# Substitutions in a minibinder against a C-deglycosylation enzyme beta subunit

The target was the beta subunit of a C-deglycosylation enzyme from Alphaproteobacteria, or possibly one domain of it.

Target sequence: MLERNHIQTSGFSNIGPEGNRTGFRVRLRQPNYRGTRVSLLEGIDVTVDGERYPSQENRFLIDGREYGHADLDTLIDVRWPVGTTVDVLIDKPGGLEPGVHLVETVVLYRHPYFPPQFRPVPVPDSRHATIVL

The site consisted of loops, strand segments and a short helical stretch, and was rich in aromatic residues and prolines. A 64-residue minibinder faced it with its first two helices and the loop between them.

Starting binder sequence: NIIEQLLIIALMLKFEMGYSPDTISQTIKSMTDMVLEKNPDLSDKEKETIRKEVKKLIRFIKNQ

On the target, the site took in H6, the loop from P31 to G35, and much of the stretch from L108 to P124. All structures and outcomes described here were computed; none was measured in an experiment. Each round applied one or more substitutions to the best design so far.

## Round 1: L6D

The L6D variant was predicted to bind more loosely than the starting design and was set aside. Binder L6, in helix 1, had packed against target F118, and with aspartate there the binder could not be placed reliably. A carboxylate is costly to strip of water and probably made a poor neighbor for the aromatic ring.

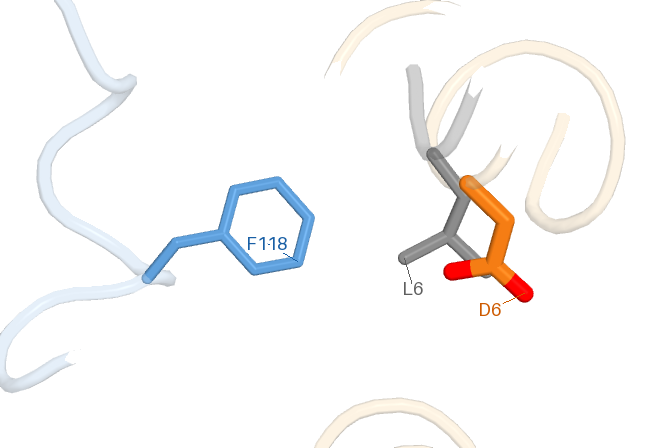
L6D beside target F118, with the old side chain in gray, the new one in orange and the target in blue. The close-ups each come from a single predicted structure, whose polar contacts are dashed; the text goes by what most predictions agree on, which may be fewer bonds.

## Round 2: T23S/T27K

With T23S/T27K, the modelled grip on the target loosened greatly, and the starting design was retained. In helix 2, binder T23 had hydrogen-bonded to target H6, while binder T27 had rested on target P122 and bonded to its backbone. No dependable bound arrangement emerged for the variant. A charged lysine may have been unwelcome on this largely nonpolar strand, but its effect could not be separated from that of the serine.

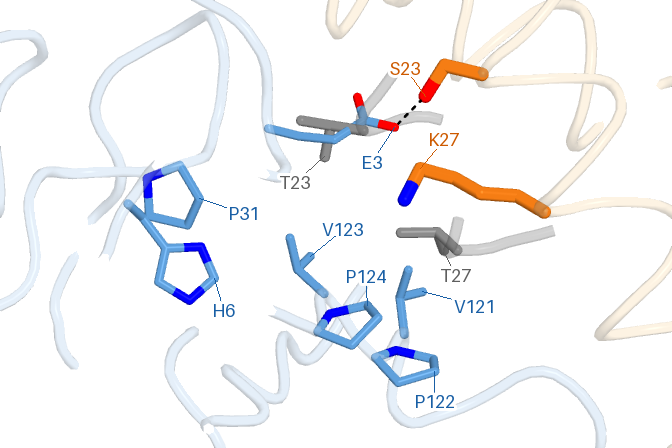
T23S/T27K with target H6, P31 and V121 to P124.

## Round 3: M34R

The M34R variant was expected to bind more strongly than the starting design and became the best design so far. Binder M34, in helix 2, had only grazed target Q117 and P122. The arginine lay against target P120 and hydrogen-bonded to the backbone of target F118 and P120. Its long side chain ends in donors suited to backbone carbonyls, which plausibly put an underused position to work.

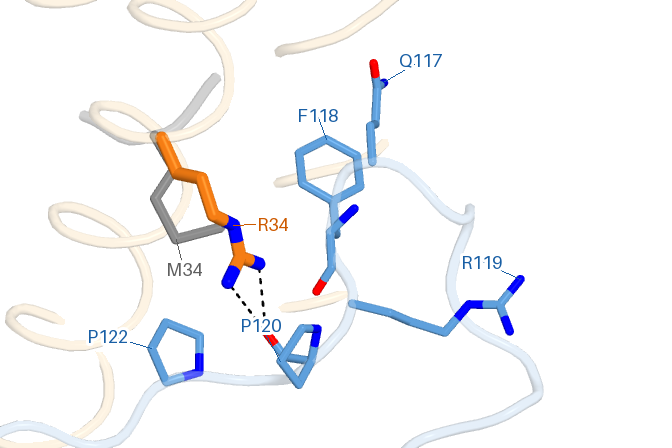
M34R with target Q117 to P120 and P122.

## Round 4: V35L

The V35L variant was computed to bind about as tightly as the best design so far and was not adopted. Binder V35, in helix 2, had touched target Q117 and F118, whereas leucine touched only Q117. The position appeared to tolerate a larger aliphatic side chain without profiting from it.

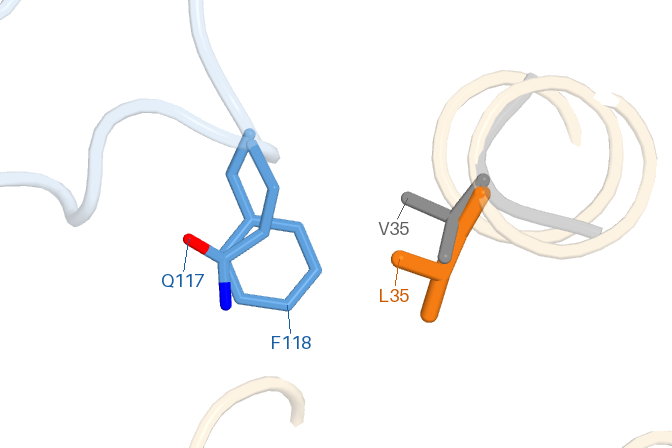
V35L with target Q117 and F118.

## Round 5: Q5L/M31I

Q5L/M31I brought a predicted loss in affinity and was dropped. In helix 1, leucine at binder position 5 stayed against target F118 but could not reproduce the glutamine's hydrogen bond to target Q117. In helix 2, binder M31 had reached target F114, F118, V121 and P122, of which the shorter, branched isoleucine retained F118 and P122. Either loss could have been responsible, and a new bond from binder R34 to the backbone of target R119 evidently did not compensate.

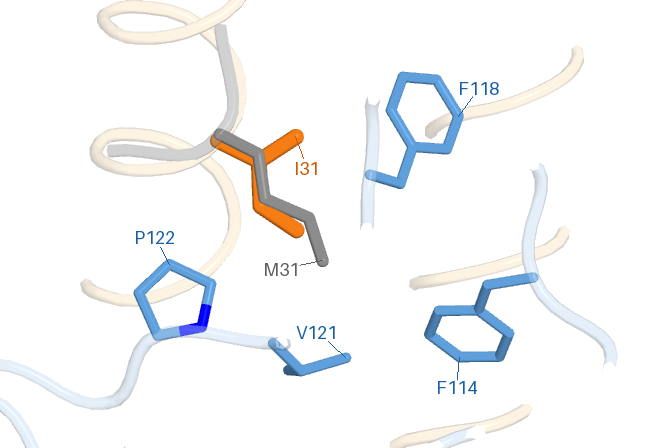
M31I with target F114, F118, V121 and P122.

## Round 6: T27F

Modelling indicated that T27F was likely a looser binder than the best design so far, so threonine stayed. The phenylalanine, in helix 2, contacted target F118, V121 and P122 but gave up the hydrogen bond to the P122 backbone.

Contacts also shifted elsewhere. The binder M17 backbone gained a bond to target N32, and binder Y19 bonded to target H111 and exchanged packing with target P31 for V121. Bonds from binder Q5 to target Q117 and from the binder E16 backbone to target R34 disappeared. The rigid ring may have fitted only by displacing the rest of the interface.

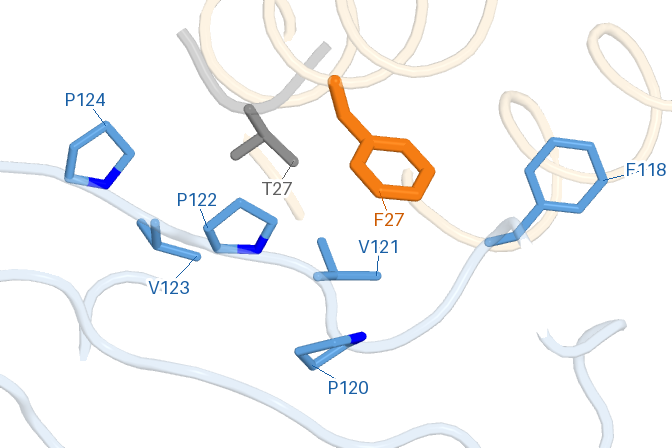
T27F with target F118 and P120 to P124.

## Round 7: E16R

The predicted grip of the E16R variant neither tightened nor loosened, and glutamate was retained. Binder position 16, in helix 1, hydrogen-bonded to target R34 through its backbone both before and after. A main-chain contact can survive a change of side chain, which may explain why even charge reversal mattered so little.

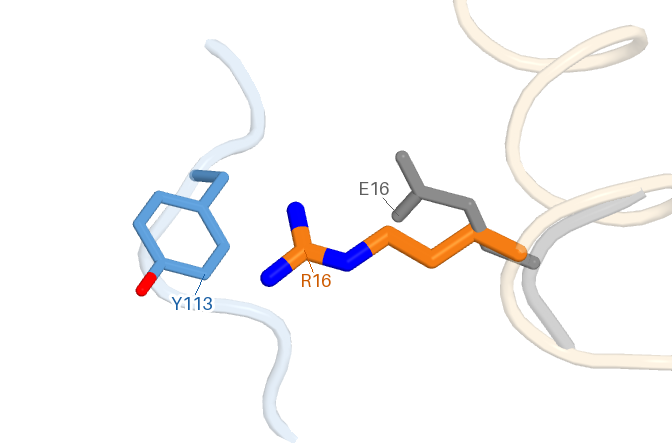
E16R with target Y113.

## Round 8: M31T

The M31T variant was expected to bind far less strongly than the best design so far and was discarded. Binder M31 had extended from helix 2 into the cluster of target F114, F118, V121 and P122, and with threonine the binder's placement became uncertain. A short, branched, polar side chain probably could not fill the nonpolar space that methionine had occupied.

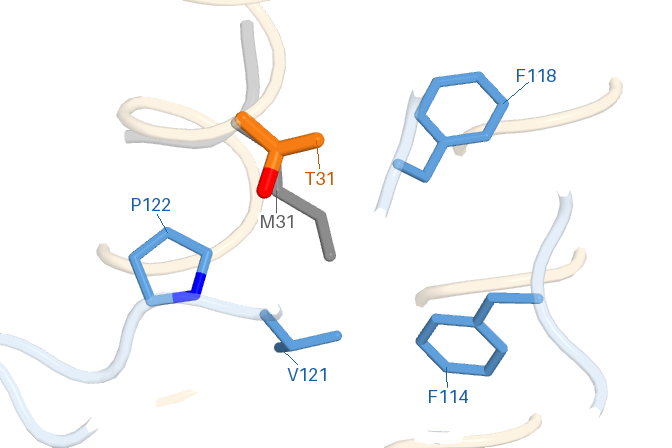
M31T with target F114, F118, V121 and P122.

## Round 9: I2L/E16D

The I2L/E16D variant was predicted to bind about as tightly as the best design so far, and neither substitution was kept. Both were conservative changes in helix 1: binder L2 still met target F118, and the binder D16 backbone still bonded to target R34. Binder R34 exchanged its bond to the target F118 backbone for one to R119 and gained contact with target P122. The binder F15 backbone lost a bond to target R34. These rearrangements seemed to have little net effect.

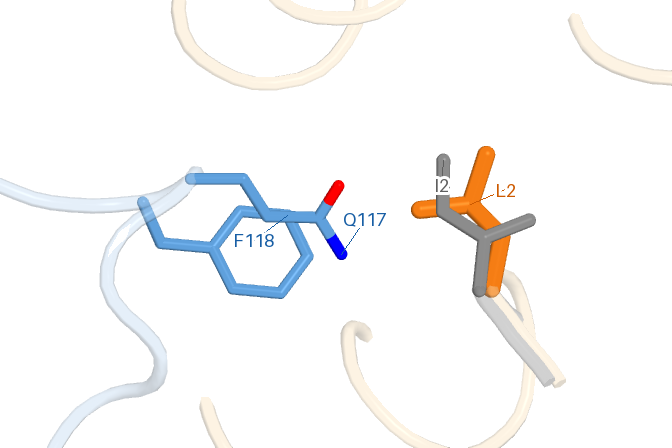
I2L with target Q117 and F118.

## Round 10: E16Y/T23Q

E16Y/T23Q gave a computed loss in affinity and was set aside. Binder Q23, in helix 2, hydrogen-bonded to target H6 and the backbone of target P31, whereas threonine in the best design so far only brushed target H6 and V123. In helix 1, however, binder Y16 lost the backbone bond to target R34, as did binder F15. Binder G18 also lost its main-chain pairing with target Y33, and binder Y19 left target P31. Loosening along this target loop probably outweighed the new bonds, though either substitution could have caused it.

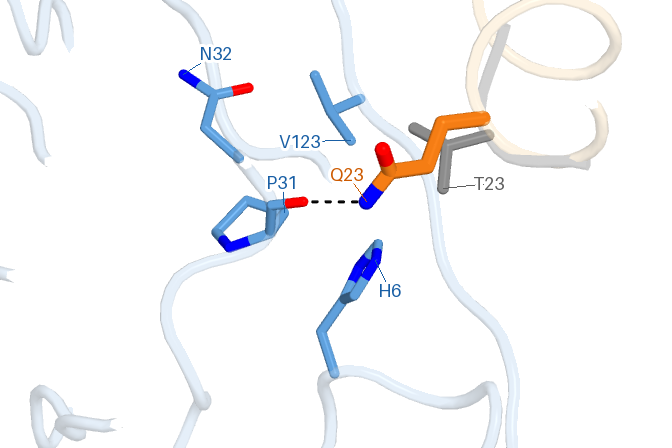
T23Q with target H6, P31, N32 and V123.

## Round 11: Q5R

Q5R was predicted to make a looser binder than the best design so far and was not kept. The arginine, in helix 1, still lay against target F118, but the hydrogen bond to target Q117 was gone. Leucine had forfeited the same bond in round 5, suggesting that the length and amide group of glutamine suited this spot.

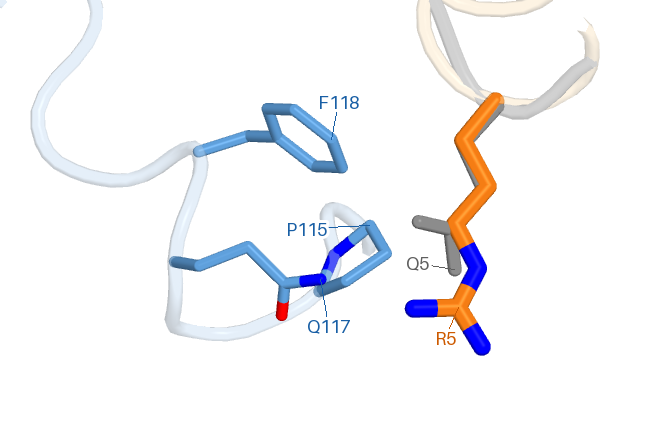
Q5R with target P115, Q117 and F118.

## Round 12: R34L

With R34L in the binder, the modelled grip loosened, so arginine remained. Leucine made only glancing contact with target P122, and this helix 2 position lost its packing on target P120 and its bonds to the backbone of target F118 and P120. Like the original methionine, leucine has no side-chain donor, supporting the inference that hydrogen bonding gave arginine its advantage.

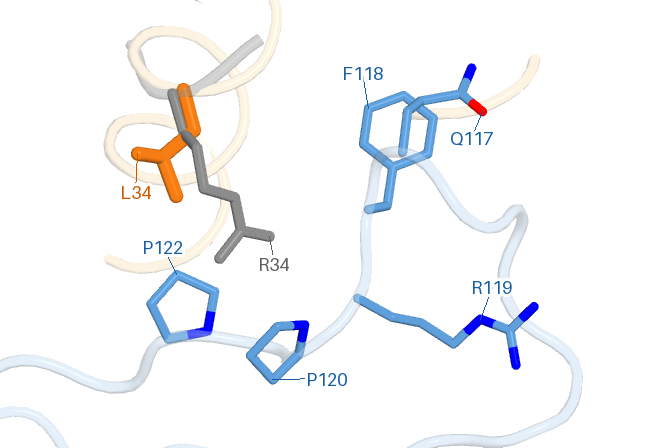
Binder R34L with target Q117 to P120 and P122.

## Round 13: Q26H

The Q26H variant was expected to bind about as strongly as the best design so far and was not adopted. Both residues at this helix 2 position packed against target P124. The contact apparently did not discriminate between an amide and an imidazole of similar size.

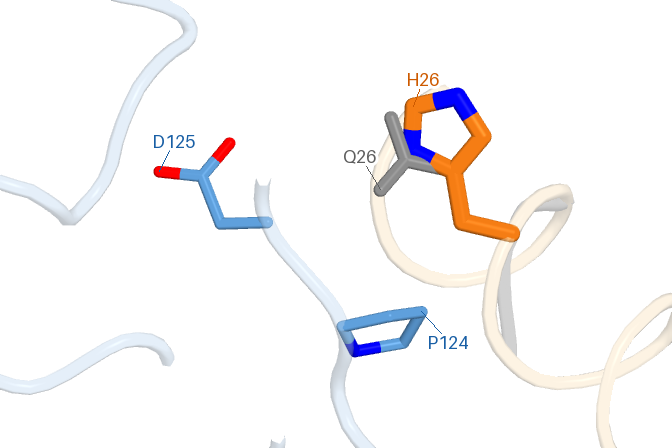
Q26H with target P124 and D125.

## Round 14: M12F

The M12F variant was computed to bind more tightly than the best design so far, and the substitution was carried forward with M34R. Both side chains at this helix 1 position contacted target F114, but a phenyl ring may have matched that aromatic surface better. Binder M17 also gained packing with target N32 and R34, while binder G18 lost its main-chain bond to target Y33 and binder M31 lost contact with target F114. These mixed changes did not by themselves explain the gain.

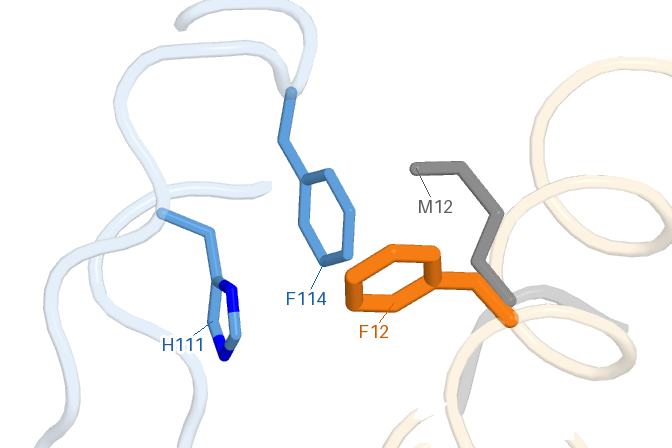
M12F with target H111 and F114.

## Round 15: I9M/R34E

I9M/R34E produced a predicted loss in affinity and was dropped. Methionine at binder position 9, in helix 1, preserved the contacts with target F114 and F118, and binder L13 and M31 gained contact with F114. In helix 2, binder E34 made no lasting contact, and binder S30 came away from target P122. Glutamate cannot donate the bonds that arginine had made to the target backbone, making it the likelier cause in light of round 12, although it was not tested alone.

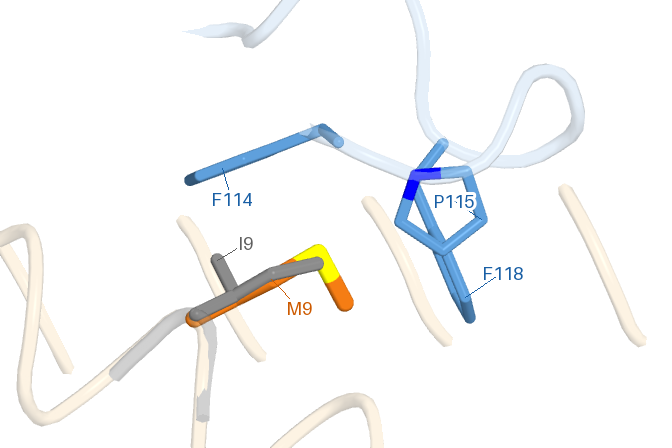
I9M with target F114, P115 and F118.

## Round 16: E16Q

E16Q left the modelled grip essentially unchanged and was not kept. The backbone bond from this helix 1 position to target R34 persisted, as it had with arginine and aspartate. Side-chain charge again appeared unimportant here.

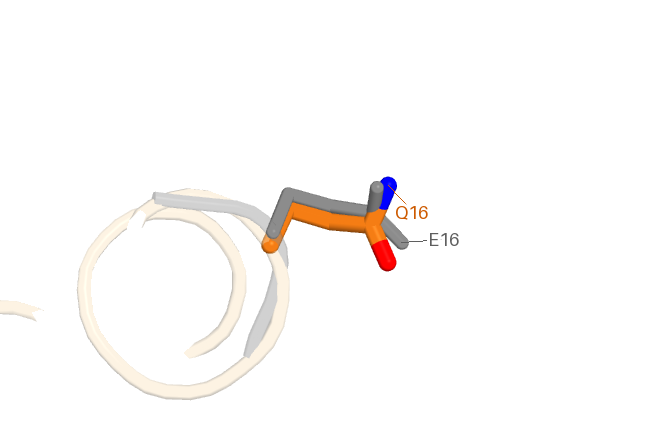
E16Q, with no target residue near enough to be drawn.

## Round 17: E16I/T27M

The E16I/T27M variant was predicted to bind more strongly than the best design so far, and both substitutions were carried forward. Binder I16, in helix 1, kept the backbone bond to target R34. In helix 2, binder M27 gave up threonine's bond and packing at target P122 and settled against target V123. Binder L13 gained contact with target F114, and binder R34 gained a bond to the target R119 backbone. Flexible, uncharged methionine may have suited this strand better than lysine or phenylalanine, but the benefit could not be assigned to either substitution alone.

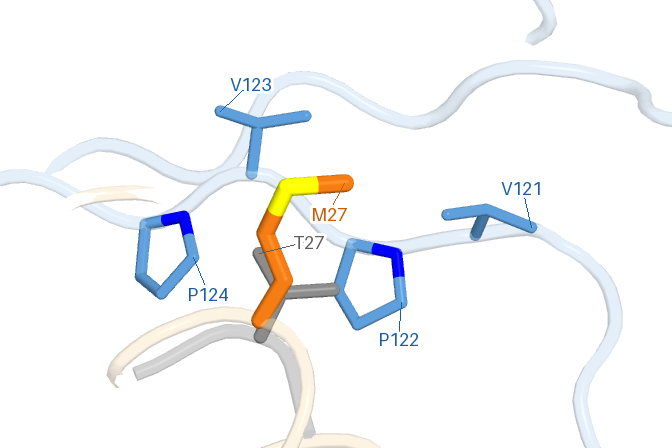
T27M with target V121 to P124.

## Round 18: F12W/F15P

The F12W/F15P variant was expected to bind less tightly than the best design so far and was set aside. In helix 1, binder W12 failed to hold the contact with target F114, while binder P15 made a backbone bond to target R34, which F15 had only skimmed. The binder M17 backbone switched its bond from target Y33 to N32, and binder Y19 engaged target H111. Binder I2 lost its packing with target F118, as did binder R34 with target P120. Tryptophan may have been too large, proline may have distorted the helix, or both.

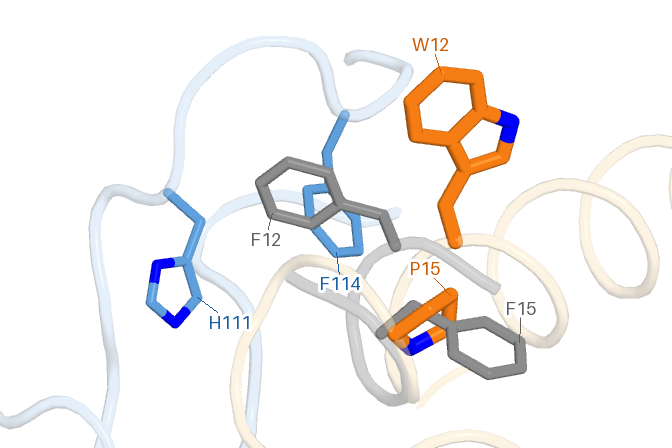
F12W/F15P with target H111 and F114.

## Final design: M12F/E16I/T27M/M34R

The best design overall carried M12F/E16I/T27M/M34R. It ranked far above the starting design in predicted binding, and its interface was modelled with confidence.

Final binder sequence: NIIEQLLIIALFLKFIMGYSPDTISQMIKSMTDRVLEKNPDLSDKEKETIRKEVKKLIRFIKNQ

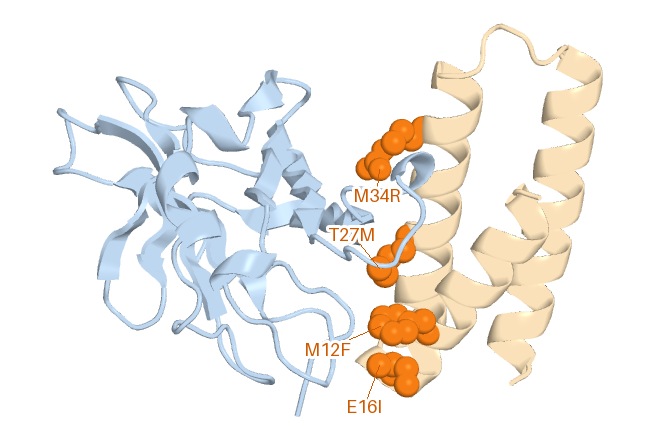
The final complex, with the target in pale blue, the binder in pale orange and side chains that differ from the start as orange spheres.

## What the predictions favored

The predictions favored nonpolar cover over target F114 and F118, supplied by binder I2, L6, I9, F12 and L13 in helix 1 and M31 and V35 in helix 2. Phenylalanine was preferred to methionine at binder position 12, and long, flexible methionine fared best at 31. Binder M27, against target V123, was favored in combination with I16.

The preferred polar residues were glutamine at binder position 5, bonding to target Q117, and arginine at 34, reaching the target backbone from F118 to P120. Binder positions 16 to 18 held target Y33 and R34 through their main chain, with binder Y19 against target P31 and N32. Binder position 16 tolerated either charge, and positions 26 and 35 accepted modest changes.

The predictions argued against aspartate at binder position 6, a short polar side chain at 31, phenylalanine at 27, and replacements at 5 or 34 that removed their hydrogen bonds. Lysine at 27, tryptophan at 12 and proline at 15 were suspect, but appeared only in paired substitutions. New local contacts were no guarantee of better predicted binding when established ones were lost elsewhere.